Student: The target is a DUF2533 family protein from Bacillaceae: MSVHLQIADQIKKHRQAQKQFQQMDQKREAAIEKAVSEAKQGKPFTTTAINRITEEMNQLAKLYQLPTRKLVTVEMVKTYALRMQK

The starting binder is: SVAARFKSPPFQRIIGLIASLLNLAEDDGKLEKFFDETFSDIIDVLMNPNAKASDFKGILDDLRKQYNKVSSPKIKKLIAELIDTVKKLADSVQ

Structure prediction before any mutation:
């Protein structure tokens, strides 16, 4: 029973980490879309909020063997904005 | 040793896979119970110092049946990965 209790705690931590990772990924995608929208409008934008989330996600990914995310550069946002212009 | 089995790479991978499957199944009580029982059965086999690879046959058979029953591609993919990883775990106990 002690082994089951110890491993149940590991399962709980992995479940919590995976849910947190998904929530951060949703926030990261929303921040990217905001930056792209600002770029399309010719407004100033930064990638600081995007990359703070990205770094937190990558720290969690290292601990729980989740997929990493690339940092997003200003040039990447400009490229996305140009592709999406109509 | 028995303790080493719970630190082995295939068992550590099973923890992550079961966690993912439980999260995907949390609104489906029958499916959630199936993965809880599957994980408990894996632990029970590993706790047996005389465990053999054939002791995982029932677990693998039940996973294959569940694979055929679920329609979600995401869940099917994770069950397939779980099957492969349980086979590796079974090989490690010889």
């Amino acid at each position: 029973m002690s082994v089951h209790l110890q491993i149940a705690d590991q399962i709980k931590k992995h479940r919590q980490a995976q849910k947190q990772f998904q929530q951060m990924d949703q926030k990261r995608e929303a921040a990217i879309e905001k930056a792209v929208s600002e770029a399309k409008q010719g407004k100033p934008f930064t990638t600081t909020a995007i990359n703070r989330i990205t770094e937190e996600m990558n720290q969690l990914a290292k601990l729980y063997q989740l997929p990493t995310r690339k940092l997003v550069t200003v040039e990447m946002v400009k490229t996305y904005a140009l592709r999406m212009q109509k | 040793s028995v303790a080493a089995r719970f630190k082995s790479p295939p068992f550590q991978r099973i923890i992550g896979l079961i966690a993912s499957l439980l999260n995907l199944a949390e609104d489906d009580g029958k499916l959630e119970k199936f993965f809880d029982e599957t994980f408990s059965d894996i632990i029970d086999v590993l706790m047996n110092p005389n465990a053999k690879a054939s002791d995982f046959k029932g677990i693998l058979d039940d996973l294959r049946k569940q694979y055929n029953k679920v329609s979600s591609p995401k869940i099917k993919k994770l069950i397939a990965e779980l099957i492969d990883t349980v086979k590796k775990l079974a090989d490690s106990v010889q």

All structures and changes in binding here are computed predictions, not measurements.

The first round changes binder I to A at position 15 and N to W at position 23. What happens?

Tutor: Binder I15 rests against target Q10, I11 and H14, while binder N23 hydrogen-bonds to the backbone and side chain of target R15 and touches target K19. Predicted binding is far weaker, with no reliable bound arrangement. Lost packing and lost hydrogen bonds may both contribute.

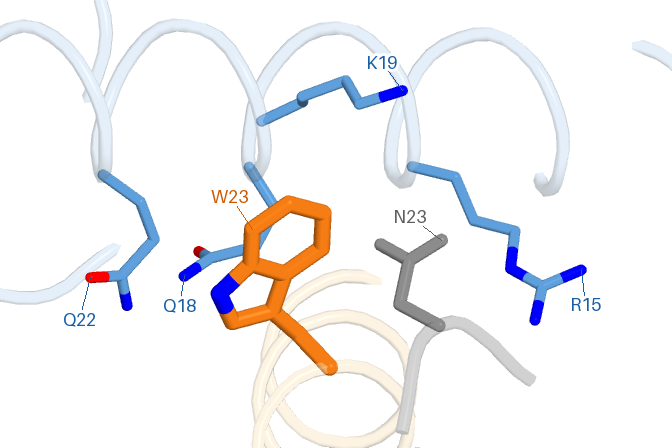
N to W at position 23 is shown near target R15, Q18 and K19, with the old side chain gray, the new one orange and target residues blue. Here and below, any dashes link polar atoms that lie close in one sampled model; the text follows the consensus of the predictions, so the two can differ.

Student: From the start again, what about A to G at position 19, L to P at position 22 and E to D at position 32?

Tutor: All three original residues meet target R15, binder E32 through a salt bridge, and binder A19 also touches target H14. Predicted binding weakens greatly, leaving the contacts uncertain. Glycine and proline both tend to destabilize helices, so the binder's second helix may suffer.

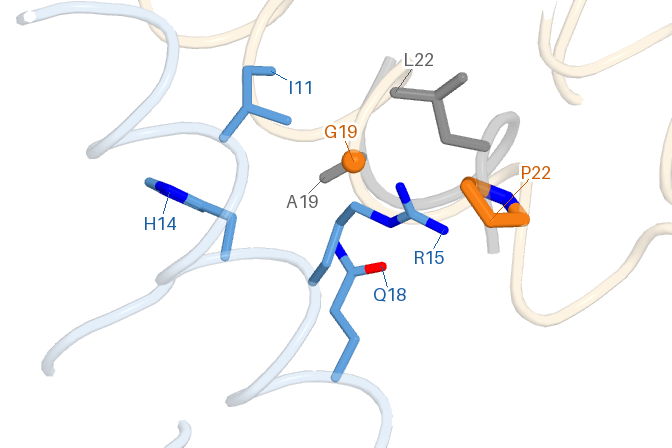
A to G at position 19 and L to P at position 22 are overlaid on the earlier pose near target H14 and R15.

Student: And I to R at position 18, L to D at position 22 and N to W at position 23?

Tutor: Binder I18 lies against target I11, and binder L22 and N23 hold target R15. The result is much weaker predicted binding, without a dependable placement. Charges at hydrophobic positions could be responsible, as could the bulky tryptophan.

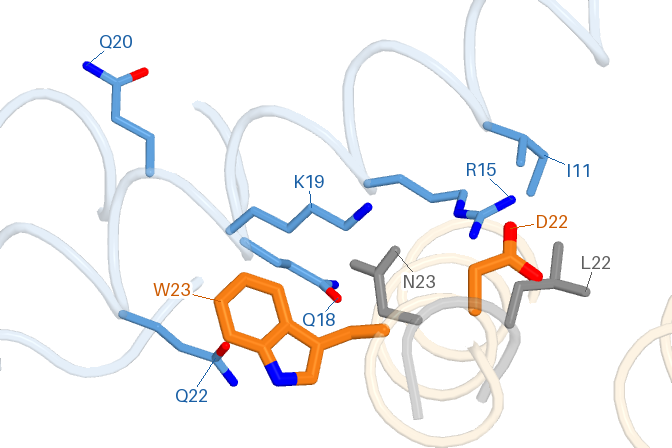
N to W at position 23 and L to D at position 22 are overlaid on the earlier pose near target I11, R15 and K19.

Student: What comes of I to M at position 15, L to Y at position 22 and E to I at position 32?

Tutor: Binder I15 covers the patch around target I11, while binder L22 and E32 contact target R15. Predicted binding is far weaker than for the start. No trustworthy complex emerges, so contacts cannot tell us which substitution is responsible.

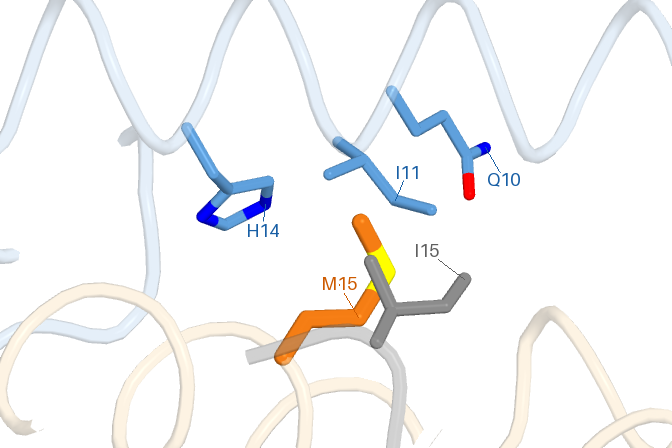
I to M at position 15 appears beside target Q10, I11 and H14.

Student: What does N to E at position 23 do alone?

Tutor: The asparagine hydrogen-bonds to target R15, backbone included. Predicted binding becomes much weaker, and the binder's placement is unclear. Glutamate might seem suited to the positive target R15 and K19, but it is longer and lacks the amide's hydrogen-bond donor, which probably matters more.

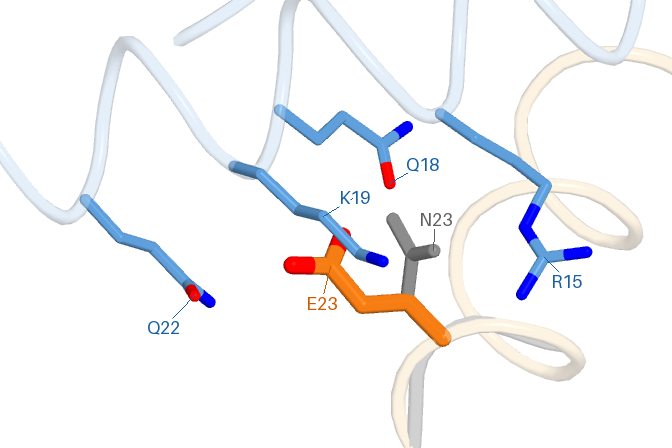
N to E at position 23 is overlaid on the earlier pose near target R15, Q18 and K19.

Student: And L to Y at position 22 by itself?

Tutor: The leucine leans on target R15 and hydrogen-bonds to it through the binder backbone. Predicted binding is weaker. Tyrosine reaches target I11 as well as R15, and binder N23 gains a hydrogen bond to target Q18, but the backbone bond disappears. The larger ring may disturb the fit.

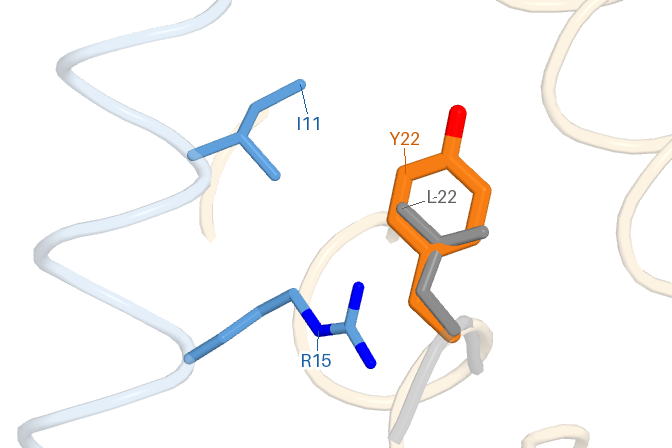
L to Y at position 22 appears with target I11 and R15.

Student: How does N to S at position 23 fare?

Tutor: The asparagine sits against target R15 and K19, bonding to the former. With serine, predicted binding is far weaker and no arrangement is convincing. Serine is polar but probably too short to make the same hydrogen bonds.

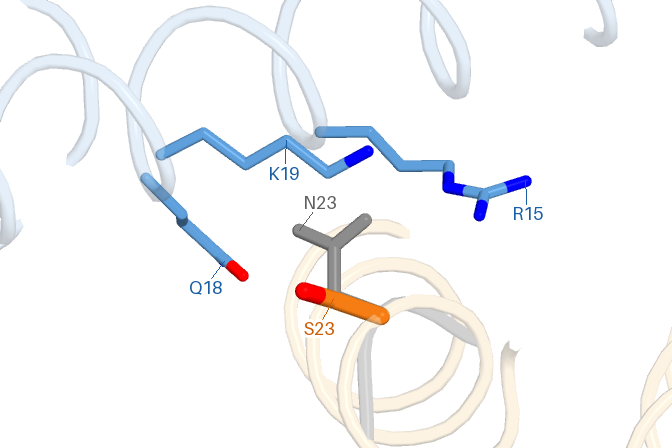
N to S at position 23 is overlaid on the earlier pose beside target R15, Q18 and K19.

Student: What about G to S at position 16?

Tutor: The glycine backbone hydrogen-bonds to target Q18. Predicted binding is about the same, so the start remains the best design so far. Serine only grazes target H14, Q18, Y64 and Q65. The backbone bond goes, but binder N23 gains one to target Q18, perhaps compensating.

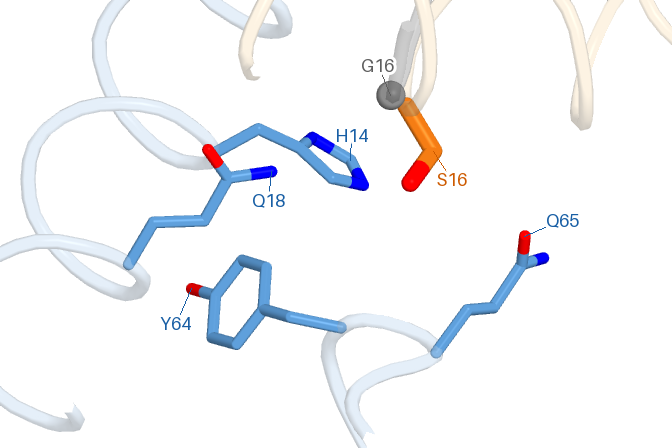
G to S at position 16 is shown among target H14, Q18, Y64 and Q65.

Student: The next round pairs E to K at position 32 with I to G at position 43. What follows?

Tutor: Binder E32 pairs with the charge of target R15, and binder I43 nestles against target H4 and I7. Predicted binding comes out weaker. Lysine puts a positive charge near target R15, which also loses its salt bridge to binder E26, and glycine makes no lasting contact. Repulsion and lost packing are both plausible causes.

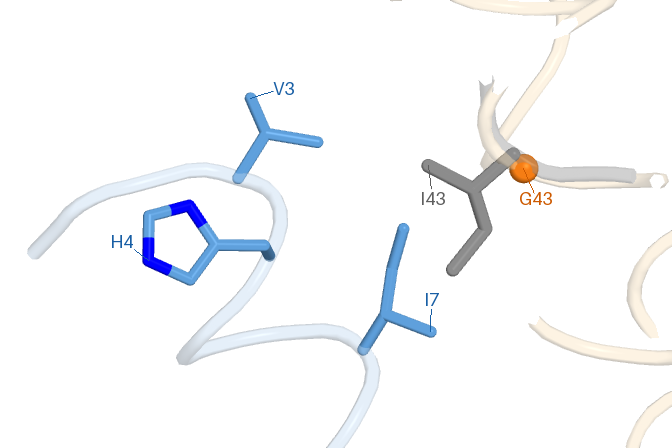
I to G at position 43 appears with target V3, H4 and I7.

Student: What about F to M at position 11, E to Q at position 32 and M to I at position 47?

Tutor: The original residues contact target I7, R15 and V3, respectively. Predicted binding is stronger, making this the best design so far. Methionine has no consistent contact, while glutamine and isoleucine only brush their partners. Elsewhere, binder I15 reaches target I7 and binder N23 bonds to target Q18. The binder may settle differently, but no single substitution can take the credit.

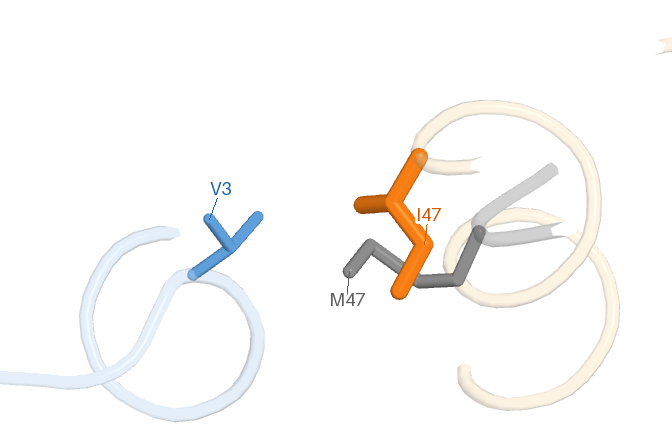
M to I at position 47 is shown beside target V3.

Student: With those three carried forward, what does N to E at position 23 do?

Tutor: The asparagine now hydrogen-bonds to both target R15 and Q18. Once more predicted binding is far weaker, with no reliable complex, suggesting that the amide matters in this background too.

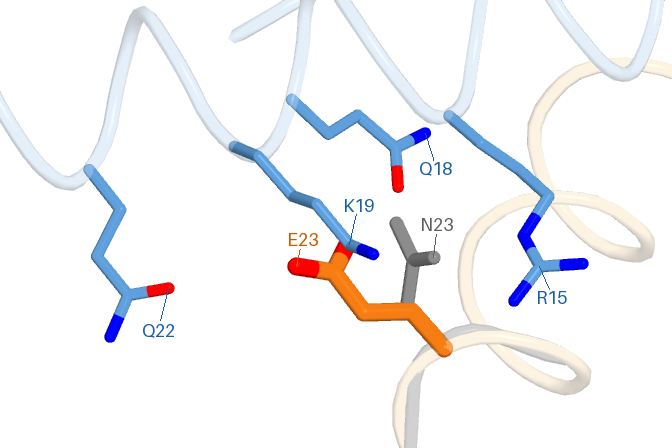
N to E at position 23 is overlaid on the earlier pose near target R15, Q18, K19 and Q22.

Student: And I to S at position 15?

Tutor: That isoleucine spans target I7, Q10, I11 and H14. Predicted binding weakens sharply, and the new contacts are uncertain. A small polar side chain probably cannot cover this largely hydrophobic patch.

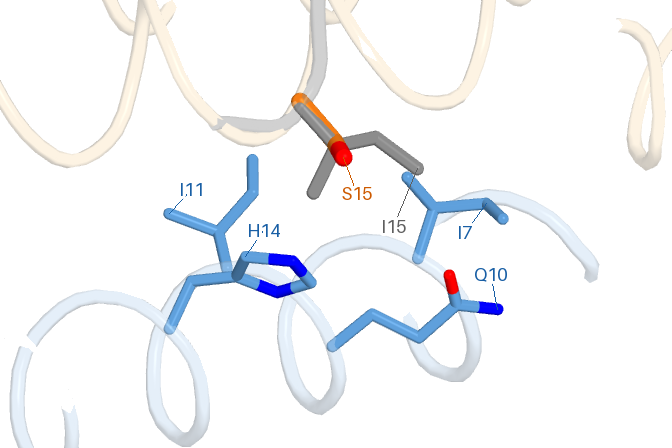
I to S at position 15 is overlaid on the earlier pose beside target I7, Q10, I11 and H14.

Student: What happens with F to I at position 39?

Tutor: The phenylalanine, on the binder's third helix, presses against target I7 and I11. Predicted binding strengthens, and this becomes the best design so far. Isoleucine keeps both partners, while binder I43 now also reaches target V3. The smaller side chain may let the helix sit more snugly.

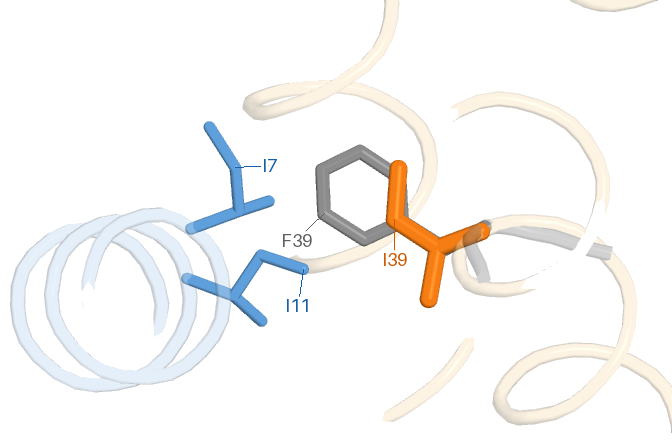
F to I at position 39 appears with target I7 and I11.

Student: Building on that, what about Q to F at position 12, I to F at position 15 and I to L at position 43?

Tutor: Binder Q12 skims target Q10 and Q65, binder I15 covers target I7, Q10, I11 and H14, and binder I43 meets target V3, H4 and I7. Predicted binding is much weaker. Binder F12 lies against target H14, Y64 and Q65, binder F15 keeps the same partners, and leucine loses target V3. The contacts hardly explain so large a drop, though the rings may crowd the interface.

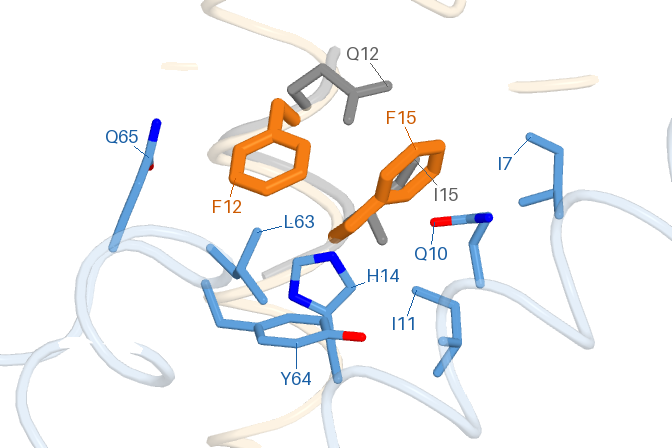
I to F at position 15 and Q to F at position 12 are shown near target I11, H14, Y64 and Q65.

Student: And K to E at position 30 with I to V at position 43?

Tutor: Binder K30 has no regular target partner, while binder I43 touches target V3, H4 and I7. Predicted binding is essentially unchanged, and neither substitution is kept. Glutamate also stays out of contact, valine retains those partners, and binder M11 settles against target I7. Valine's similar branching probably preserves the fit.

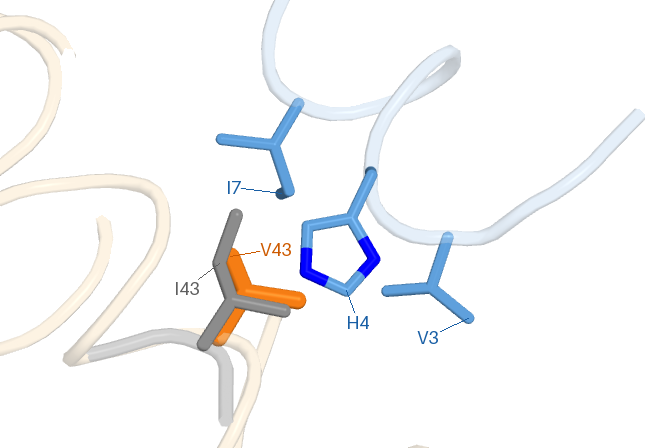
I to V at position 43 appears beside target V3, H4 and I7.

Student: How about M to F at position 11 and G to V at position 16?

Tutor: Binder M11 only grazes target I7, and the glycine backbone bonds to target Q18. The pair gives stronger predicted binding and is carried forward. The restored phenylalanine rests on target I7, although binder F6 and I15 lose that contact. Valine keeps the backbone bond and adds contact with Q65 in a target loop. Either substitution could be filling spare space.

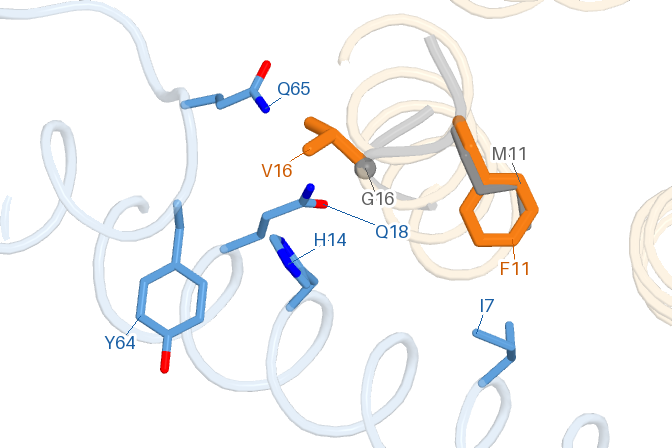
G to V at position 16 and M to F at position 11 are shown with target I7, Q18 and Q65.

Student: What of I to T at position 18 with I to V at position 43?

Tutor: Binder I18 now only brushes target I11, and binder I43 still meets target V3, H4 and I7. Predicted binding holds about level, so the best design so far stands. Threonine sits against target I11 and valine keeps the same partners, suggesting that smaller branched residues fit here.

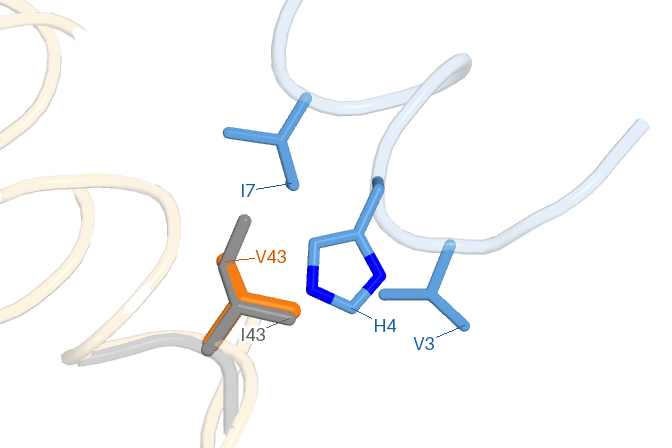
I to V at position 43 is shown against target V3, H4 and I7.

Student: And L to Y at position 22 with I to Q at position 43?

Tutor: The leucine touches target R15, and the isoleucine target V3, H4 and I7. Predicted binding is weaker. Tyrosine adds target I11, while glutamine hydrogen-bonds to target H4 and keeps I7 but loses V3. Binder F6 and Q12 gain contacts, but binder I39 loses target I11 and binder D44 its bond to target H4. Tyrosine is unfavorable alone in an earlier round, so it may contribute here.

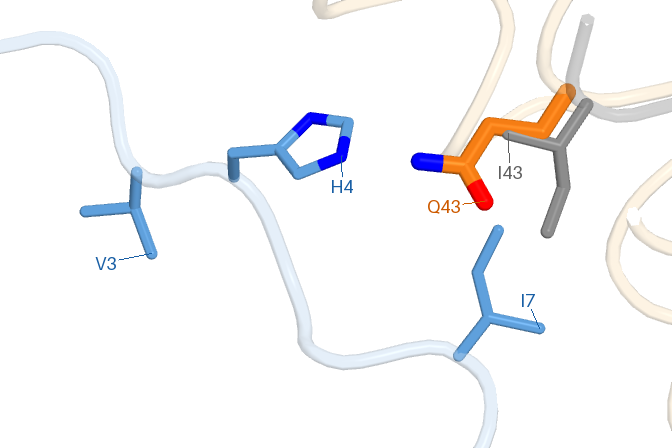
I to Q at position 43 appears with target V3, H4 and I7.

Student: Which design is best overall?

Tutor: It carries G to V at position 16, E to Q at position 32, F to I at position 39 and M to I at position 47. Its predicted binding is far stronger than the start's, and its interface is modelled with confidence.

Its sequence is: SVAARFKSPPFQRIIVLIASLLNLAEDDGKLQKFFDETISDIIDVLINPNAKASDFKGILDDLRKQYNKVSSPKIKKLIAELIDTVKKLADSVQ

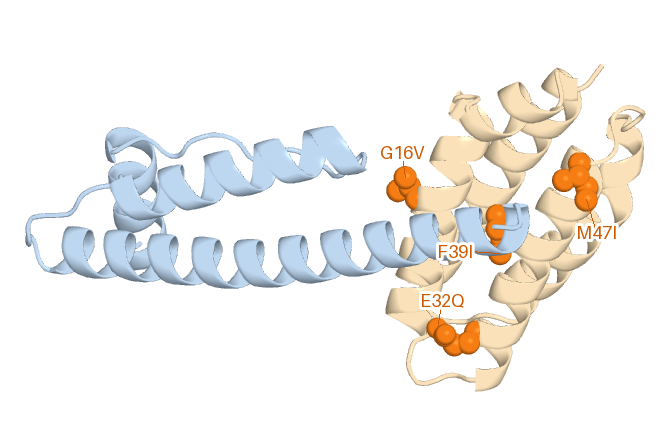
The whole final complex shows the target in pale blue and the binder in pale orange, with side chains that differ from the start as orange spheres.

Student: What does this target want from a binder?

Tutor: The predictions favor hydrophobic cover for target V3, I7 and I11, supplied by binder F6, F11, I15, I39 and I43. Isoleucine is preferred to phenylalanine at position 39, and valine appears tolerated at 43. Binder A19 and L22 sit against target R15, and binder V16 reaches target Q65.

They also favor asparagine at position 23, hydrogen-bonding to target R15 and Q18. Binder S20 bonds to target Q18, binder D44 to target H4, and binder E26 forms salt bridges with target R15 and K19, though no round varies these three. The salt bridge from position 32 appears dispensable.

The clearest things to avoid are glutamate or serine at binder position 23, serine at 15 and tyrosine at 22. Helix breakers at 19 and 22, aromatic rings at 12 and 15, lysine at 32 and glycine at 43 also look unfavorable, but only on the evidence of combined substitutions.